Biochemist: The target is a bacterial VOC domain-containing protein: MKVNSLYVAAKDFERAKICYTETIFQKSPDIETDRFVFFDLNGFLFGIFNPTITGEEITYGNNAVPTIEVDDVDAQYKRLTDAGLKSIMPPQDVNGTRIAQIEDTEGNTLEFYQWNK

The starting minibinder is: SSRERRRTARRRGELLAQLDGFEAEVKANKFLSRKHLRHILKDIDVLREAAKTADARLLSVIRQVLVFVMFGFARATYKARNRAARASGRPPQ

Modelled complex:
Amino acid sequence: MKVNSLYVAAKDFERAKICYTETIFQKSPDIETDRFVFFDLNGFLFGIFNPTITGEEITYGNNAVPTIEVDDVDAQYKRLTDAGLKSIMPPQDVNGTRIAQIEDTEGNTLEFYQWNK
Amino acid sequence: SSRERRRTARRRGELLAQLDGFEAEVKANKFLSRKHLRHILKDIDVLREAAKTADARLLSVIRQVLVFVMFGFARATYKARNRAARASGRPPQ
């Protein structure tokens, strides 16, 4: 068994694209259509999907939680909250790691973590 | 290296063939709306164009994205087929 990718559904696809492109990842999508975008994050594929074309039933704010390792959780958290994203959980120490949770423009939870030095 | 270039060319050819095969399946589909099928065909066109000039890394990305599009198509078809089966009184497939 092998995970191919992780994706989230967007309530507002254009708003989600801008958020991920300009604020969260600070890079352009590697693949883009009017139905989805995909980012290659050093071999991990992250997608944002526009469900309105297919008519799929989606539970927003409860459909995926990507966990992303970063070099500096405090800097990442500050940058995202200064950009206006909602904090779910400010940076906390947990068993040799530091973690934080942020909400994107679509109500999806993002978790950022680092190993403490 | 020439080995790497030959491998990339083979992978590109294989990916383009996969896109063509999927396109034929989408065009033959009798369960999804014409609008939905057109959107999937547009996705295939975007992937095909990208694959024509992609380097080795981007070819891998396009193949993973193709899997995403294929799963979305399969799930939507399954739901539509089951809806049609319930309307006719036949068991789902």

Structural biologist: All the structures and binding effects here are computed rather than measured, so they may be mistaken.

Biochemist: Take F68Q. The binder's F68 lies against the target's Y7, F36, F38 and F49.

Structural biologist: It is predicted to be neutral, so the starting design remains the reference. Glutamine keeps Y7 and F38 and hydrogen-bonds to target T67, which may offset the lost aromatic packing.

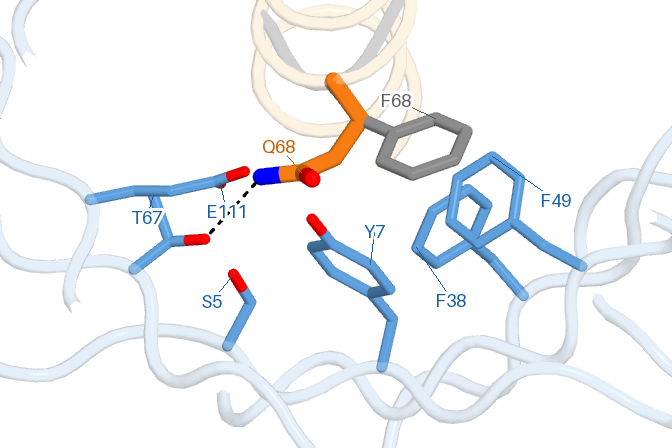
F68Q near target Y7, F38, F49 and T67, with the old side chain gray, the new one orange and target residues blue. Here and below, any dashes link polar atoms that lie close in one sampled model; the text counts only contacts that most of the models share.

Biochemist: What about K42R, where the lysine forms a salt bridge with target D34?

Structural biologist: Predicted affinity is about the same, and the reference stays. Arginine makes the same bridge, so either positive side chain seems to serve.

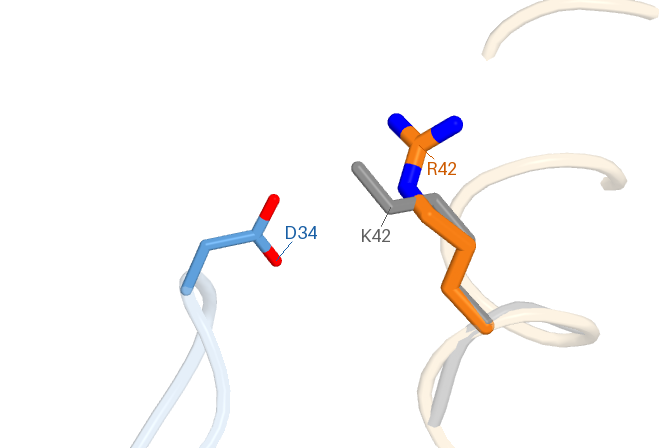
K42R beside target D34.

Biochemist: And H39Y/V65T? H39 touches the target's R35 and I53, and V65 its I31, F36 and F38.

Structural biologist: The pair scores level with the reference and is not kept. Tyrosine retains both partners, while threonine loses only I31, probably because it is shaped much like valine.

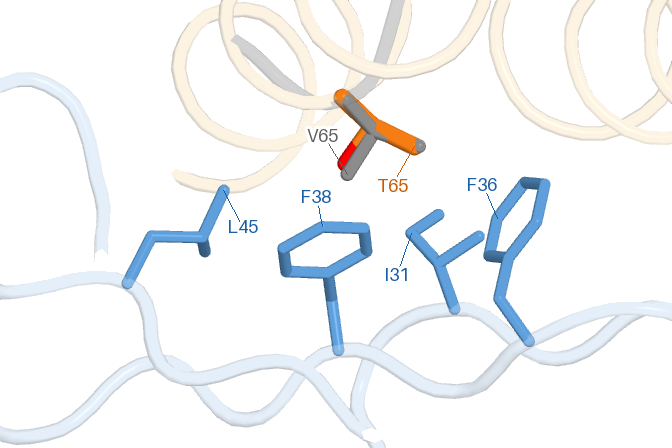
V65T among target I31, F36, F38 and L45.

Biochemist: In F71A, the phenylalanine being replaced has no consistent contact with the target.

Structural biologist: That is predicted to be beneficial and becomes the reference. Alanine meets target I99, suggesting that a small side chain lets this part of the third helix settle against the strand. Binder R57 also gains a salt bridge to target D30, though that appears in neutral candidates too.

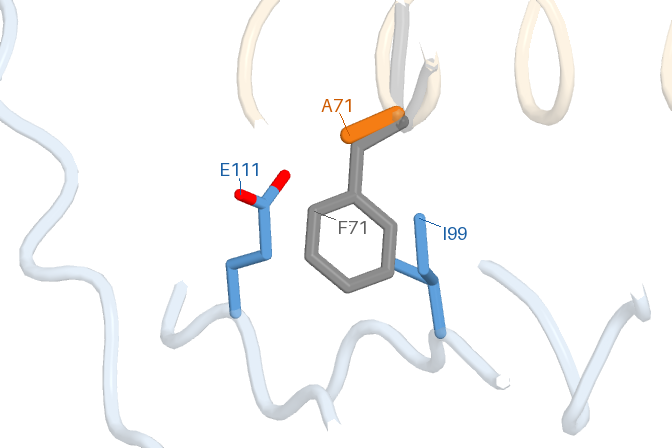
F71A near target I99 and E111.

Biochemist: How does F22Q/R57M fare? F22, in the first helix, rests on target V94 and N95, with a backbone hydrogen bond to the latter. R57 pairs with target D30 and D40.

Structural biologist: It is a poorer predicted binder and is set aside. Neither new residue holds a lasting contact, and the binder shifts, making new contacts through its second helix. Losing the hydrophobic ring, the charge pairing or both could be responsible.

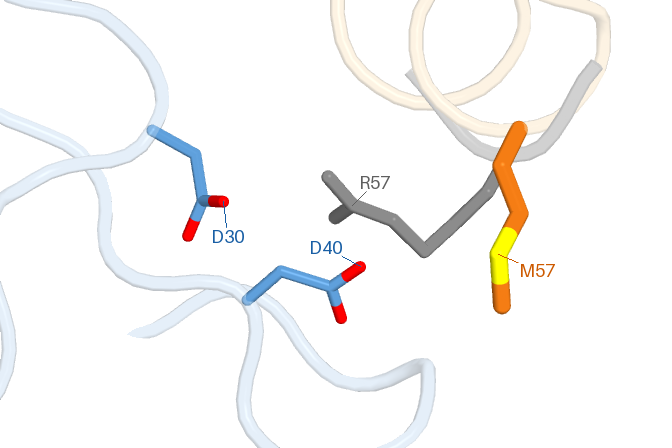
R57M with target D30 and D40.

Biochemist: Consider H39N/Y78W. H39 sits by target R35 and I53, and Y78 covers target M89 and P90.

Structural biologist: Predicted affinity increases, and both substitutions join F71A in the reference. Asparagine keeps histidine's partners, while tryptophan extends to target I88 and Q92. Elsewhere, binder H36 reaches target I53, and binder K79 pairs with target E56. The broader ring is a plausible cause, but neither substitution is tried alone.

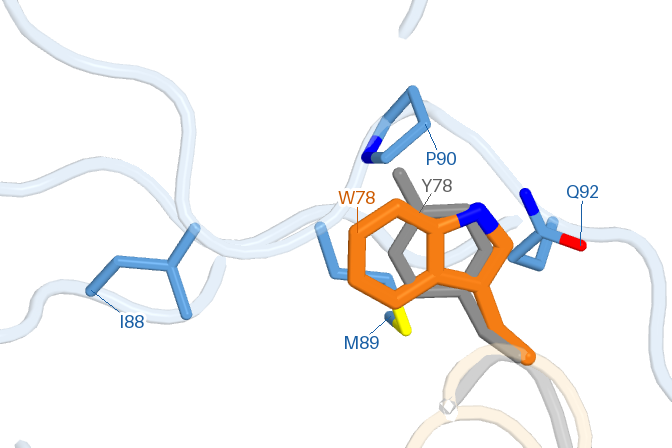
Y78W with target I88, M89, P90 and Q92.

Biochemist: What happens with G21K/R75Y? G21 only grazes target N95. R75 forms a salt bridge with target E56, lies along M89 and hydrogen-bonds to Q101.

Structural biologist: This candidate scores far below the reference. Lysine still just brushes N95. Tyrosine touches E56 and M89 but loses the charge pairing and the Q101 bond, and the bridge from binder R57 to target D30 disappears. I suspect the missing arginine, although the lysine may contribute.

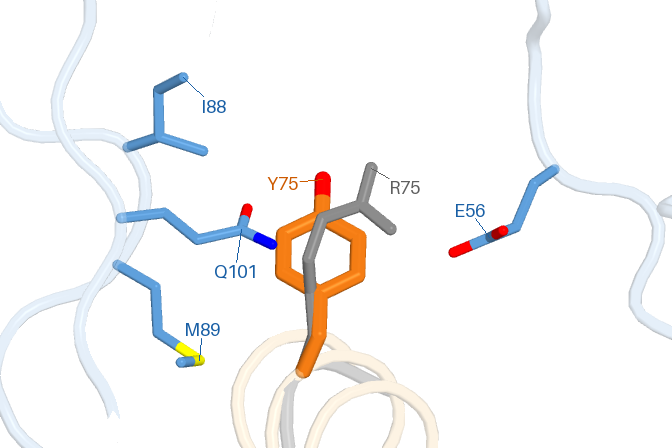
R75Y near target E56, I88, M89 and Q101.

Biochemist: Then M70Q. The methionine nestles among the target's V94, N95, T97 and W115.

Structural biologist: It is expected to reduce affinity, so methionine stays. Glutamine hydrogen-bonds to N95, T97 and the V94 backbone, but loses W115. Those bonds may not repay the cost of taking an amide out of water and giving up nonpolar packing.

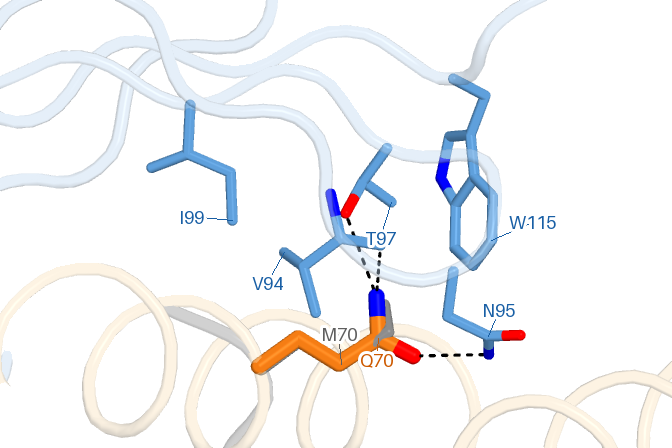
M70Q among target V94, N95, T97, I99 and W115.

Biochemist: And I40E, at a second-helix position that has only a glancing contact with target R35?

Structural biologist: That is predicted to be deleterious and is dropped. Glutamate does form a salt bridge with R35, while binder H36 loses target T54. The contacts don't clearly explain the decline, though binder D43 already pairs with R35, so another acid may add little.

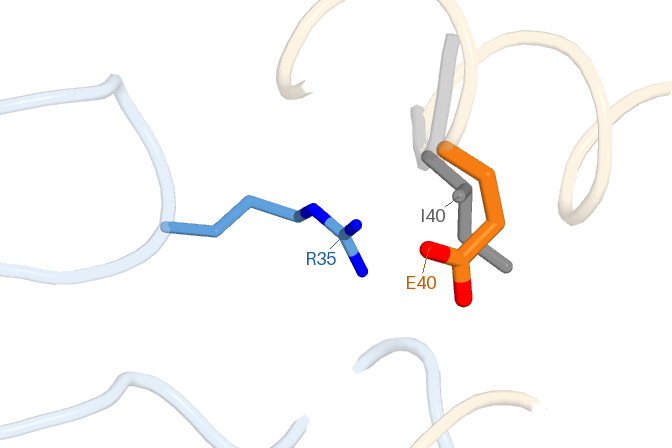
I40E beside target R35.

Biochemist: In R63K/M70F, both original residues touch target W115, and M70 also meets V94, N95 and T97.

Structural biologist: Predicted affinity decreases, so the reference holds. Lysine keeps W115, but phenylalanine loses it, as does binder Q18. A rigid ring may fit less well than flexible methionine, though this candidate cannot separate the two substitutions.

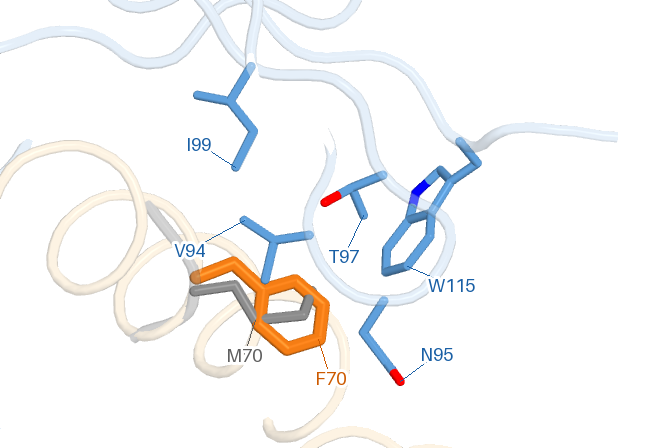
M70F among target V94, N95, T97, I99 and W115.

Biochemist: What about E25A/I62W? E25 lies against target V94 and hydrogen-bonds to the N95 backbone, while I62 touches target I31.

Structural biologist: It is a much poorer predicted binder than the reference. Alanine no longer holds onto the target. Tryptophan touches D30 as well as I31, but binder R57 loses D30 and binder L58 loses I31. A lost anchor, crowding by the large ring or both could explain it.

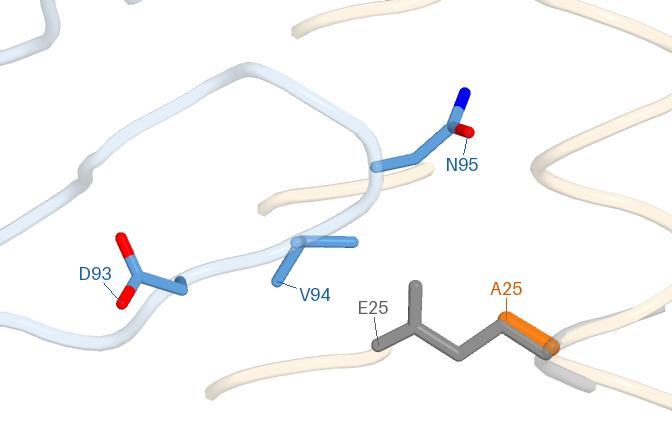
E25A near target D93, V94 and N95.

Biochemist: Take V67I/W78D. The binder's V67 meets target Y113 and W115, and W78 spans target I88, M89, P90 and Q92.

Structural biologist: The pair is expected to reduce affinity sharply and is not kept. Isoleucine preserves valine's partners, whereas aspartate retains only M89, and other contacts lapse, including binder M70 with target W115. A short, charged side chain on that largely nonpolar patch is the likelier cause, though it is not isolated.

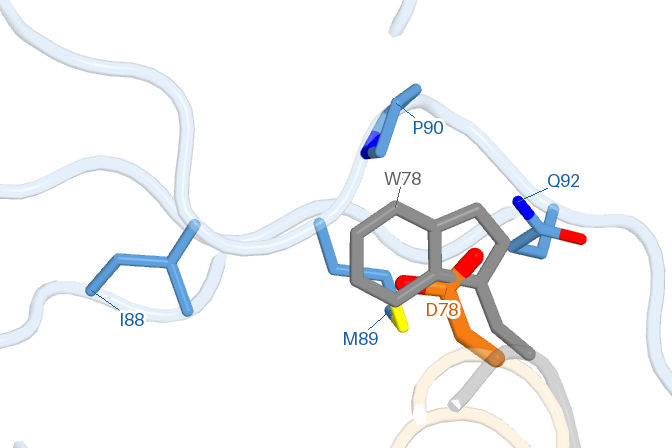
W78D with target I88, M89, P90 and Q92.

Biochemist: And D43Q? The aspartate hydrogen-bonds to target T33, forms a salt bridge with R35 and touches F36.

Structural biologist: It scores below the reference, so aspartate stays. Glutamine lies against R35 and F36 but makes neither polar interaction. Binder K42 gains a bridge to target D34, while binder K79 loses its bridge to E56. The position seems to need a short acid that engages T33 and R35 together.

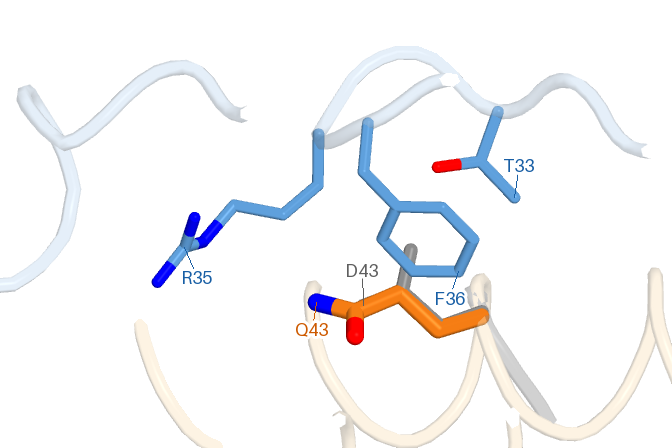
D43Q near target T33, R35 and F36.

Biochemist: How about V65H/M70E? V65 sits against target I31, F36 and F38, and M70 against V94, N95, T97 and W115.

Structural biologist: It is predicted to be strongly deleterious and is discarded. No reliable binding arrangement emerges, so the new contacts are unknown. Placing a bulkier polar ring and a charge on largely hydrophobic surfaces probably disrupts the fit, but I cannot divide the effect between them.

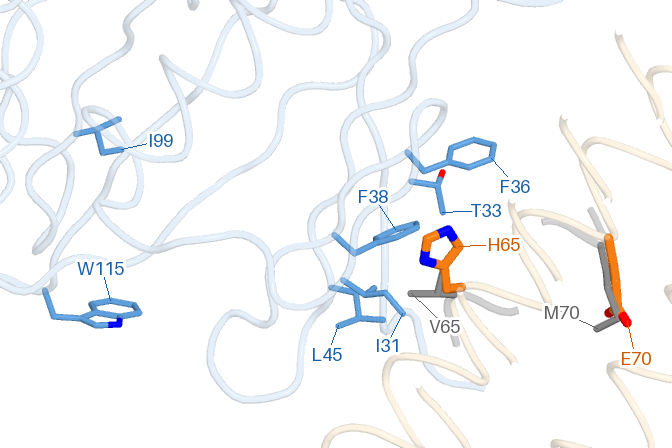
V65H/M70E with target I31, F36, F38, I99 and W115.

Biochemist: Consider Q64E/V69L. The binder's Q64 touches target N4 and L45, and its V69 touches target F36.

Structural biologist: This is expected to enhance affinity and becomes the reference. Glutamate keeps both neighbors and hydrogen-bonds to target Y113, despite lying near the like charge of target E69. Leucine only skims R35 and F36. The new bond may account for the gain, but the substitutions are only seen together.

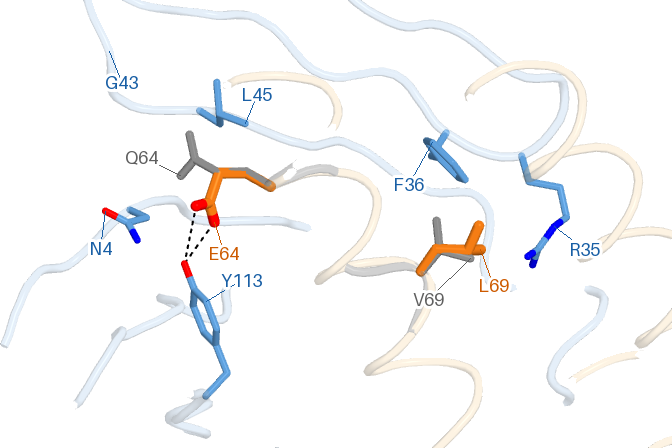
Q64E/V69L with target N4, R35, F36, L45 and Y113.

Biochemist: What does R63K do alone, with the arginine resting on target W115?

Structural biologist: It is predicted to be neutral, so arginine stays. Lysine keeps the contact, presumably because either long side chain can lie along the ring. That points toward M70F as the liability in the earlier pair, although the reference has since changed.

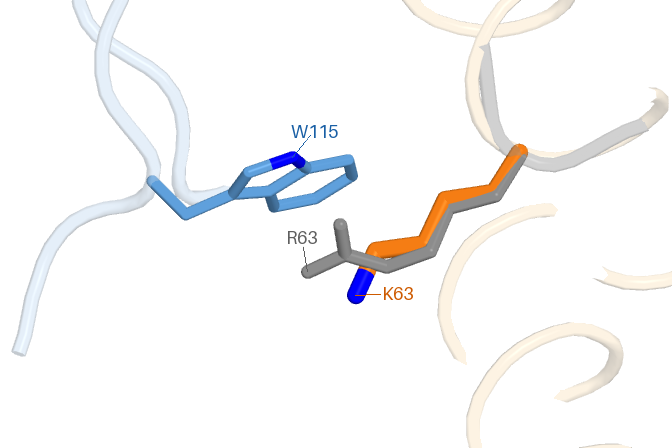
R63K beside target W115.

Biochemist: Which design is best overall?

Structural biologist: The one carrying H39N/Q64E/V69L/F71A/Y78W. It scores far above the starting design, and its interface is modelled with confidence.

Its sequence is: SSRERRRTARRRGELLAQLDGFEAEVKANKFLSRKHLRNILKDIDVLREAAKTADARLLSVIREVLVFLMAGFARATWKARNRAARASGRPPQ

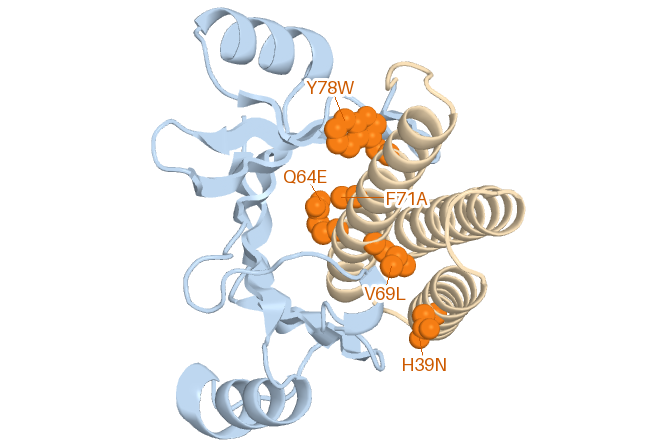
The final complex, with the target pale blue, the binder pale orange and side chains that differ from the start as orange spheres.

Biochemist: So what does this target want from a binder?

Structural biologist: The predictions favor a third helix that lays well-fitted, mostly nonpolar side chains across the target's strands. That means a compact residue at binder position 65 against I31, F36 and F38, methionine at 70 between V94 and W115, and alanine at 71 against I99. Tryptophan at 78, covering the target's I88 to Q92 stretch, is also favored, though that evidence comes from paired substitutions.

Around these, they favor specific polar partners: binder D43 for target T33 and R35 and, less certainly, R57 for D30 and D40, R75 for E56, and E64 for Y113. The binder's F22 and E25 appear to hold the target's V94 and N95. Positions 42 and 63 accept lysine or arginine, 39 is fairly tolerant, and 68 accepts glutamine.

They disfavor polar replacements for M70, an acid at 40 and loss of the acid at 43. Bulky rings at 62, 65 or 70 and an acid at 78 are probably best avoided too. An added hydrogen bond or salt bridge does not by itself raise predicted affinity, particularly when existing packing is lost.